# Minibinder mutations against a Bryobacterales uridine/cytidine kinase

A methionine on the target's last helix marks one edge of the binding site, meeting side chains from two helices of the starting binder. The target is a uridine/cytidine kinase from Bryobacterales, possibly a single domain of it, and the binder is an 83-residue miniprotein.

Target sequence: MPSSALIGIAGPSCSGKTERARALAARLGCPMLNLDLYYYDLSHLPADERAKTNFDEPAILEFPLILQHAQALQRGESILAPRYDFTTHTRPPGGIDVRPTAFVVLEGLFALHWPELRQLYTLSVYVDTPDEICFNRRFHRDQIERGRSPESIRRQYDHWVRPMAQKWILPTRQFAHLTVSGAEDIPAAIEQITGRIMAAL

Starting binder: DNVYIESDEEVFKNHVEFAKYIIEELEKRGKEKKAEKVKKKLEKFIEEYEDAGDDEEELQELFWYFMHALWQVIKSNKDDDDQ

Structure prediction before any mutation:
Amino acid sequence: MPSSALIGIAGPSCSGKTERARALAARLGCPMLNLDLYYYDLSHLPADERAKTNFDEPAILEFPLILQHAQALQRGESILAPRYDFTTHTRPPGGIDVRPTAFVVLEGLFALHWPELRQLYTLSVYVDTPDEICFNRRFHRDQIERGRSPESIRRQYDHWVRPMAQKWILPTRQFAHLTVSGAEDIPAAIEQITGRIMAAL
Amino acid sequence: DNVYIESDEEVFKNHVEFAKYIIEELEKRGKEKKAEKVKKKLEKFIEEYEDAGDDEEELQELFWYFMHALWQVIKSNKDDDDQ
Repeated sequence: MPSSALIGIAGPSCSGKTERARALAARLGCPMLNLDLYYYDLSHLPADERAKTNFDEPAILEFPLILQHAQALQRGESILAPRYDFTTHTRPPGGIDVRPTAFVVLEGLFALHWPELRQLYTLSVYVDTPDEICFNRRFHRDQIERGRSPESIRRQYDHWVRPMAQKWILPTRQFAHLTVSGAEDIPAAIEQITGRIMAAL
Repeated sequence: DNVYIESDEEVFKNHVEFAKYIIEELEKRGKEKKAEKVKKKLEKFIEEYEDAGDDEEELQELFWYFMHALWQVIKSNKDDDDQ
């Protein structure tokens, strides 16, 4: 069975990476898989231990399963991606059947973090968006859609989100084959990515 | 938003559009033999899609092999003379 080309897309929270990954997957007629589904199931931890957990670092993702599934997808095999409840930080029963085509888009904060996963990508993309834009997008989303106070949003972002992105996400830009703007419109980013695919001609 | 999967009709349309894009880019670059190979693959793909009907297993195999064939044409570093 011929292999699938994996395309990895990384960038910080609210960079616009998910929208660009979805648009690329639509252009290529392929699935997109968000690596956030792979947060460890914390159902066996007490509530106080869950509250102490740093969800903004790569160690919270089940990398062995990510790698297993990425390798299977690259071989052209279907996988059952976990379901995840981001409120309780648990994995409900069942899964999501993902059937590859000639491409699969993998998208996540830490998609470029692990060398073993990077080696599987035919193309790696980093969505580079100024921090102020990422903050403003998250502020709007969390205030309007999730009912959070301005003070809570700023405190979490300044204390956890921004420092962890600087530590674990931004440095992975160096590993990307291509950097695209998350501040430009989505079609422009897709033309850059598909143009890079065509450059192999 | 955690998994994105299009309907079969949308996947088909996107495959056709991507193949046409590839053909145009190959022609702009003077790679007419490769462009003709992609045109023939696209014509066969459309015919096979119409023949497959609602058979999900056949459609998945069709989408798999078609897009993989396009990707192989894109990746080739060989001369314009296709085998």

Initially, the binder's N-terminal loop runs along the target strand bearing Met32 and Asn34. Binder helix 1 reaches from target Ala26 to that edge methionine, Met198, while helix 3 covers the target's N-terminus and the area around its Phe103. All structures and binding effects here are model predictions, and experiments might show something different. Every mutation is made in the binder, starting from the best design so far.

## 1. Ile5Asn and Glu6Gln

With Ile5Asn and Glu6Gln, predicted binding goes up from the starting design. These loop positions previously made little contact. Now Asn5 hydrogen-bonds to the backbone of target Asp97, while Gln6 bonds to the backbone of target Ala25 and Cys30 and rests against Gly29. The amides may suit this accessible backbone, though their contributions cannot be separated. Both are kept.

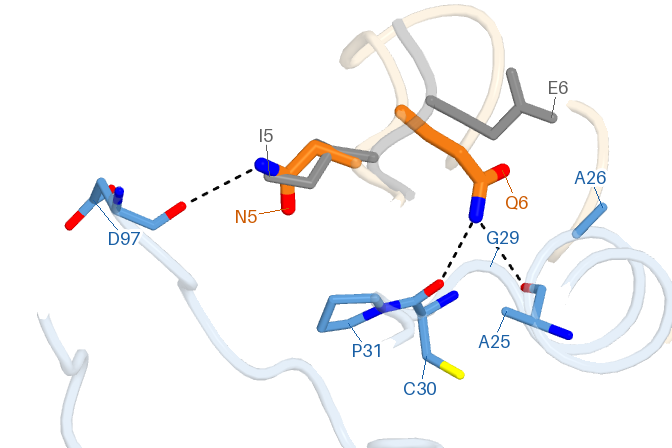
Ile5Asn and Glu6Gln beside target Ala25, Cys30 and Asp97, with old side chains gray, new ones orange and target residues blue. Here and below, any dashes link polar atoms that lie close in one sampled model; some don't hold up in repeat predictions, and the text doesn't count them.

## 2. Asp1Gly

Asp1Gly is predicted to bind neither more tightly nor more loosely than the best design so far. Either residue only grazes target Arg22, suggesting that the terminal acid contributes little. Asp1 stays.

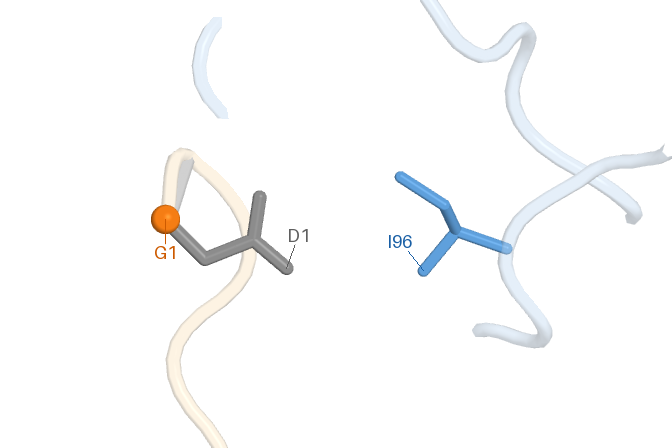
Asp1Gly shown with target Ile96.

## 3. Val11Tyr

For the Val11Tyr mutant, computed affinity stays about level with the best design so far. In helix 1, valine just brushes target Gly29, whereas tyrosine lies against Gly29 and Cys30. Binder Trp64 loses contact with target Pro100, possibly offsetting that gain. The mutation is dropped.

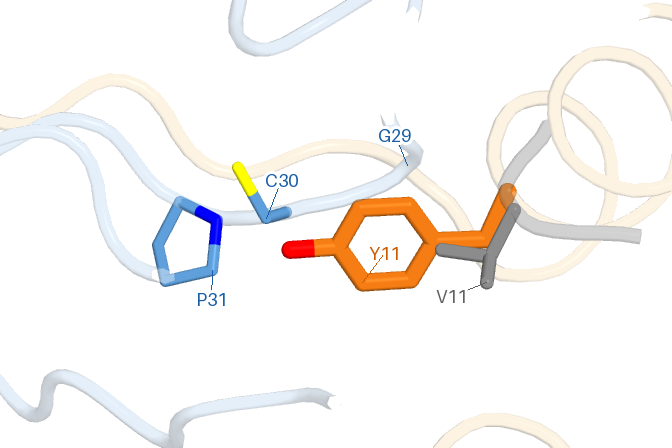
Val11Tyr beside target Gly29, Cys30 and Pro31.

## 4. Asn14Phe

Per the model, Asn14Phe probably impairs recognition of the target. Asn14, in helix 1, touches target Ala26 and hydrogen-bonds to its backbone. A phenyl ring cannot make that bond, and the binder adopts a different pose, with Phe14 against target Arg27, Leu28, Thr194 and Met198. The best design so far keeps Asn14.

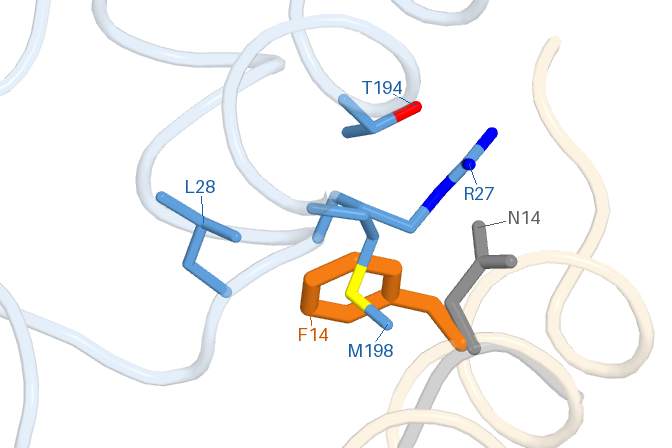
Asn14Phe with target Arg27, Leu28, Thr194 and Met198, the old binder superimposed on the new pose.

## 5. Tyr21Trp and Lys78Tyr

With Tyr21Trp and Lys78Tyr, the modelled interface is likely worse than that of the best design so far. In helix 1, Trp21 still touches target Thr194 and Met198 and adds Arg27, but trades tyrosine's hydrogen bonds to Thr194 and the Gly195 backbone for one to Glu191. Binder loop position 78 loses contact with target Ala200. Either change could be responsible, and neither is kept.

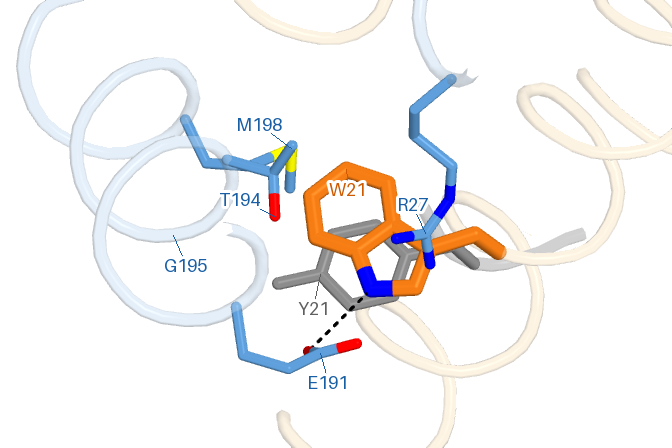
Tyr21Trp among target Arg27, Glu191, Thr194, Gly195 and Met198.

## 6. Val11Ala

Val11Ala sends predicted binding sharply up from the best design so far. Alanine makes no lasting target contact, so local interactions do not explain the gain. Elsewhere, binder Leu26 and Arg29 reach target Leu201, and binder His68 meets target Thr101. Binder Gln6 and Trp64 lose their links to target Ala25 and Pro100, respectively. A smaller side chain may let the helices settle differently. Ala11 is carried forward.

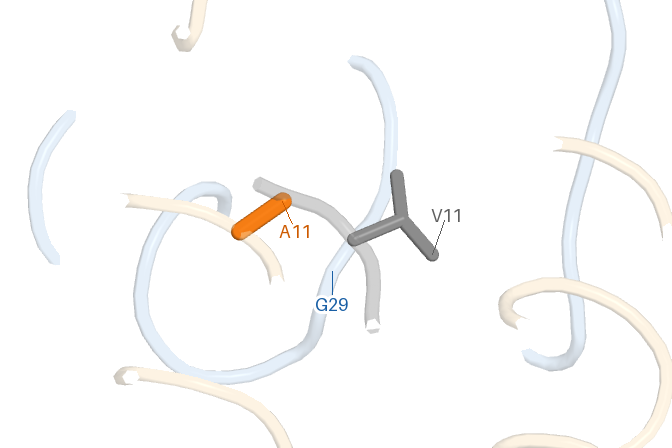
Val11Ala shown with target Gly29.

## 7. Lys31Ser

Lys31Ser is expected to make a looser binder than the best design so far. The loop lysine hydrogen-bonds to the backbone of target Leu201, which serine is probably too short to reach. Other contacts shift too, and binder Asn14 loses its bond to target Ala26. Lys31 stays.

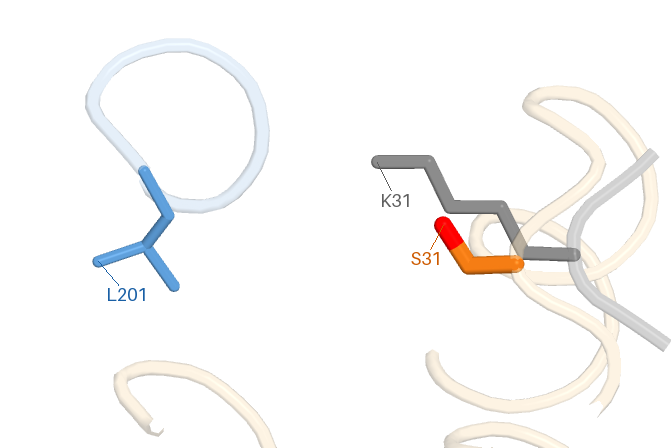
Lys31Ser shown with target Leu201.

## 8. Gln60His

For the Gln60His mutant, predicted affinity rises above the best design so far. Glutamine has no stable partner here, whereas histidine leans on target Arg99 and hydrogen-bonds to the Pro100 backbone. Also in helix 3, Glu57 gains a salt bridge to target Arg99 and Glu61 meets target Met1, although binder His68 lets go of target Thr101 and Ala102. A flat, polar ring appears to suit this target loop. His60 is kept.

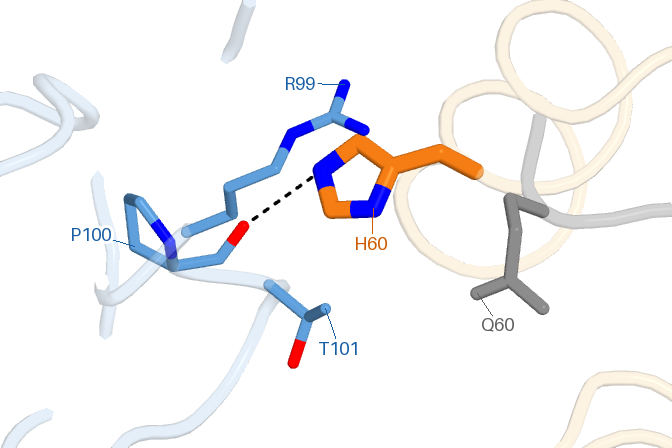
Gln60His beside target Arg99, Pro100 and Thr101.

## 9. Phe18Tyr and Ile22His

Per the model, Phe18Tyr with Ile22His probably impairs recognition severely. Both helix 1 positions keep their target partners, Leu28 and Thr194 for the first and Met198 for the second. However, binder Tyr21 loses target Met198, and binder Trp71 loses target Ile197. Added polarity may be costly on this largely hydrophobic patch, but neither mutation is tested alone. The best design so far is unchanged.

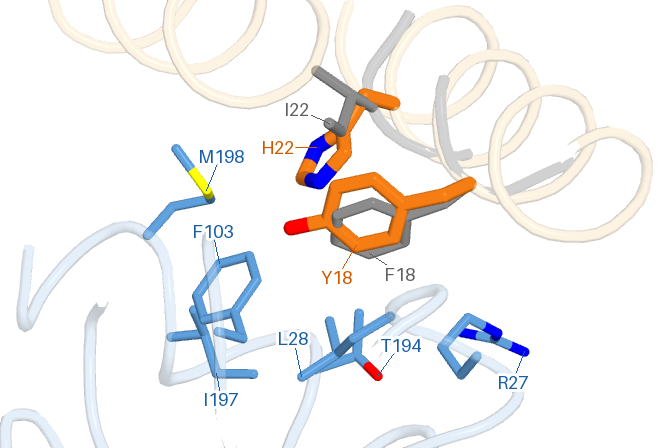
Phe18Tyr and Ile22His with target Arg27, Leu28, Thr194 and Met198.

## 10. Asn2Pro and Ile22Val

Asn2Pro with Ile22Val likely gives a better computed interface than the best design so far. Pro2 gives up a side-chain hydrogen bond to target Asn34 but retains the backbone bond and the contact with target Leu37. Val22 touches target Met198 as isoleucine did, while binder Phe18 loses target Thr194. These contacts do not explain the improvement, though proline may stiffen the loop. Both mutations are kept.

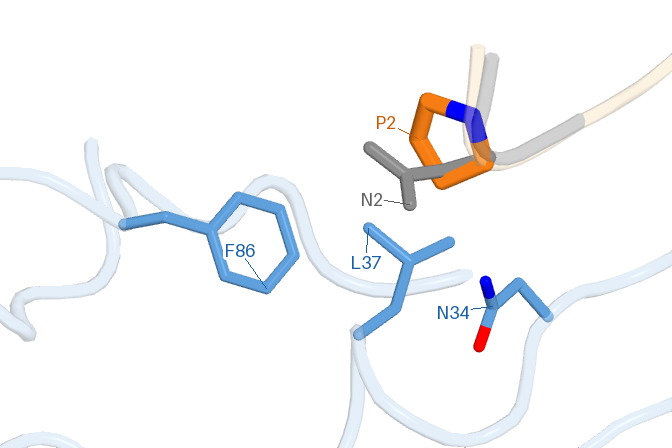
Asn2Pro with target Asn34, Leu37 and Phe86.

## 11. Trp71Arg

With Trp71Arg, predicted binding goes down from the best design so far. The helix 3 tryptophan sits against target Phe103, Thr122 and Ile197. Arginine keeps only Phe103 of these, adding target Ala5 and a hydrogen bond to the Ala102 backbone. A charged chain probably replaces the broad ring poorly on this mostly nonpolar surface. Trp71 stays.

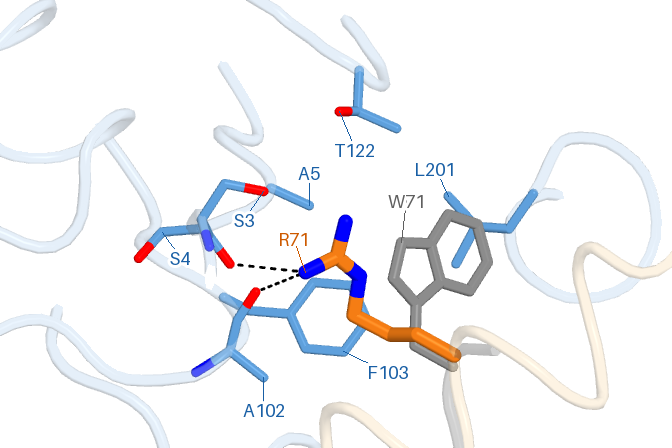
Trp71Arg among target Ala5, Ala102, Phe103 and Thr122.

## 12. Phe18Lys and Glu57Leu

Phe18Lys and Glu57Leu are predicted to make a far looser binder than the best design so far. Phe18 had covered target Arg27 and Leu28, and Glu57 had paired with target Arg99. The mutant cannot be placed reliably, so its contacts are unknown. Lysine might be repelled by target Arg27, and leucine cannot form a salt bridge. Both are discarded.

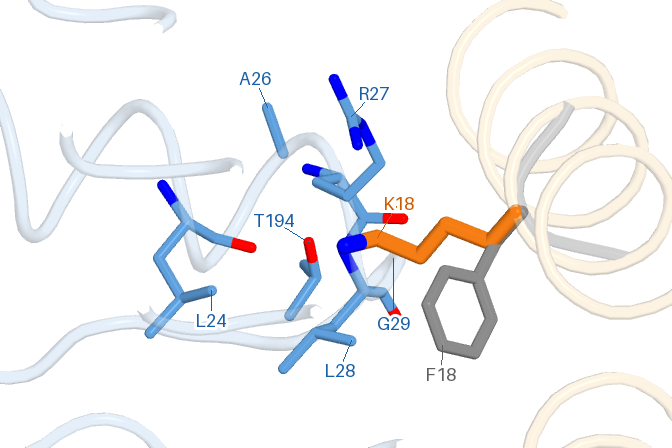
Phe18Lys with target Arg27, Leu28 and Thr194, the mutant superimposed on the earlier design's pose.

## 13. Glu57Asp and Trp71Arg

For the mutant combining Glu57Asp and Trp71Arg, modelled affinity falls below the best design so far. Asp57 preserves the salt bridge to target Arg99. Arg71 bonds to the backbone of target Ser3 and Ala102 but again loses Thr122 and Ile197. Since Trp71Arg also fares worse alone, it is the likelier cause. Neither mutation is kept.

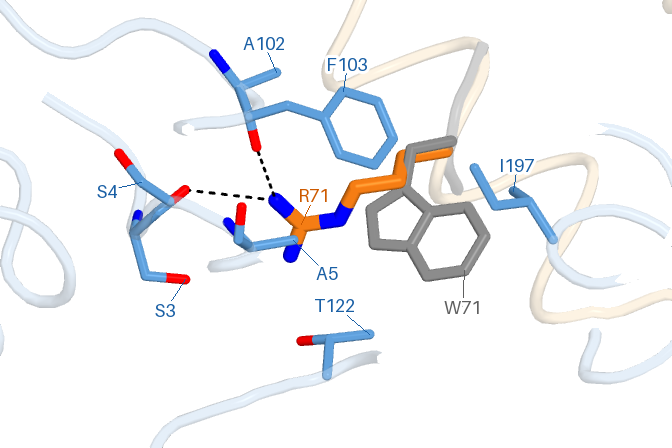
Trp71Arg with target Ser3, Ala102, Phe103, Thr122 and Ile197.

## 14. Asp1Ser and Tyr4Leu

Per the model, Asp1Ser with Tyr4Leu probably weakens recognition. Position 1 loses its backbone hydrogen bond to target Arg22. Tyr4 had spanned target Arg22, Ala25, Ala26 and Met32, pairing with the Met32 backbone, whereas leucine only skims the surface. Binder Pro2 loses its bond to target Asn34, and binder Val3 leaves target Ile96 and Val98, suggesting that the loop peels away. The best design so far stands.

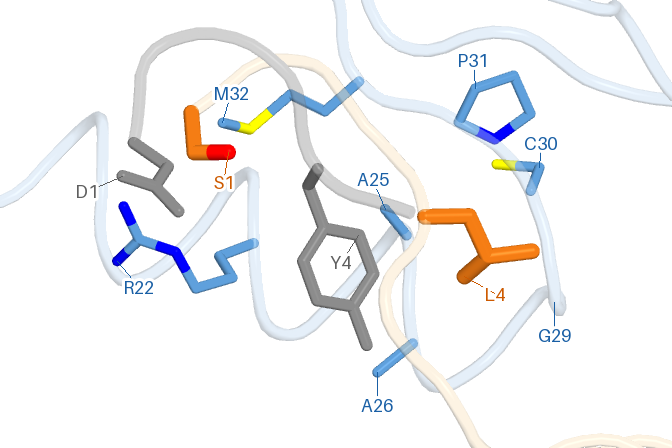
Asp1Ser and Tyr4Leu with target Arg22, Ala25, Ala26 and Met32.

## 15. Tyr4Leu and Tyr65Asp

With Tyr4Leu and Tyr65Asp, the predicted interface is likely much worse than that of the best design so far. Leu4 holds the backbone bond to target Met32 but misses Arg22 and Ala26. In helix 3, Asp65 loses tyrosine's contacts with target Met1 and Pro2, and binder Glu61 also leaves that methionine. Removing aromatic cover in two places may compound the damage. Neither mutation is kept.

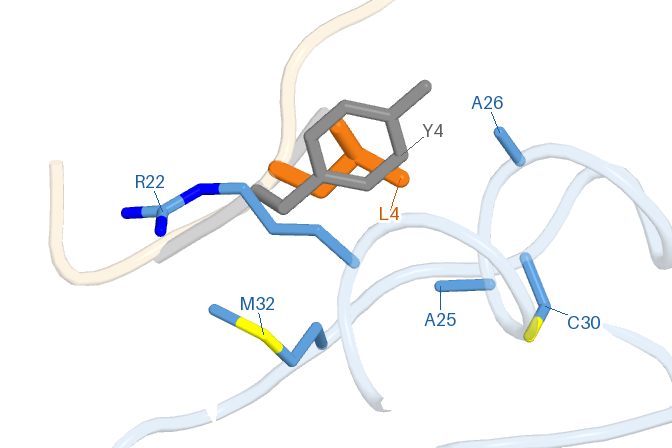
Tyr4Leu beside target Arg22, Ala25, Ala26 and Met32.

## What this target wants from a binder

The best design overall is mutant 10, carrying Asn2Pro, Ile5Asn, Glu6Gln, Val11Ala, Ile22Val and Gln60His. It is predicted to bind far better than the start, with a confidently modelled interface.

Final binder: DPVYNQSDEEAFKNHVEFAKYVIEELEKRGKEKKAEKVKKKLEKFIEEYEDAGDDEEELHELFWYFMHALWQVIKSNKDDDDQ

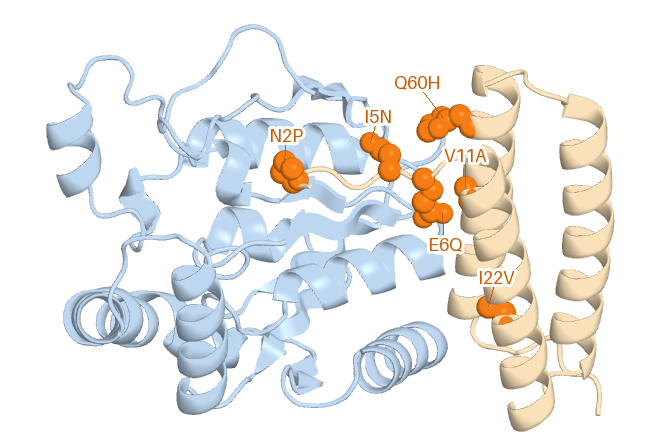
The final complex, with the target pale blue, the binder pale orange and side chains that differ from the start as orange spheres.

In the binder's N-terminal loop, the predictions favor Pro2 and aromatic Tyr4 paired with the target strand at Asn34 and Met32, plus amides at binder positions 5 and 6. In helix 1, they favor small Ala11, hydrogen-bonding Asn14 and Tyr21, and nonpolar Phe18 and Val22 facing target Leu28 and Met198. Lysine is preferred to serine at binder position 31. In helix 3, they favor an acid at 57 and histidine at 60 beside target Arg99, Tyr65 over the target's N-terminus, and Trp71 against target Phe103 and Ile197.

The preferences at binder positions 11, 14, 31, 60 and 71 rest on single mutations, while the others come from pairs and are less certain. The predictions argue against a bulky ring at 14, added polarity or charge at 18, 22 and 71, and giving up the aromatic rings at 4 and 65.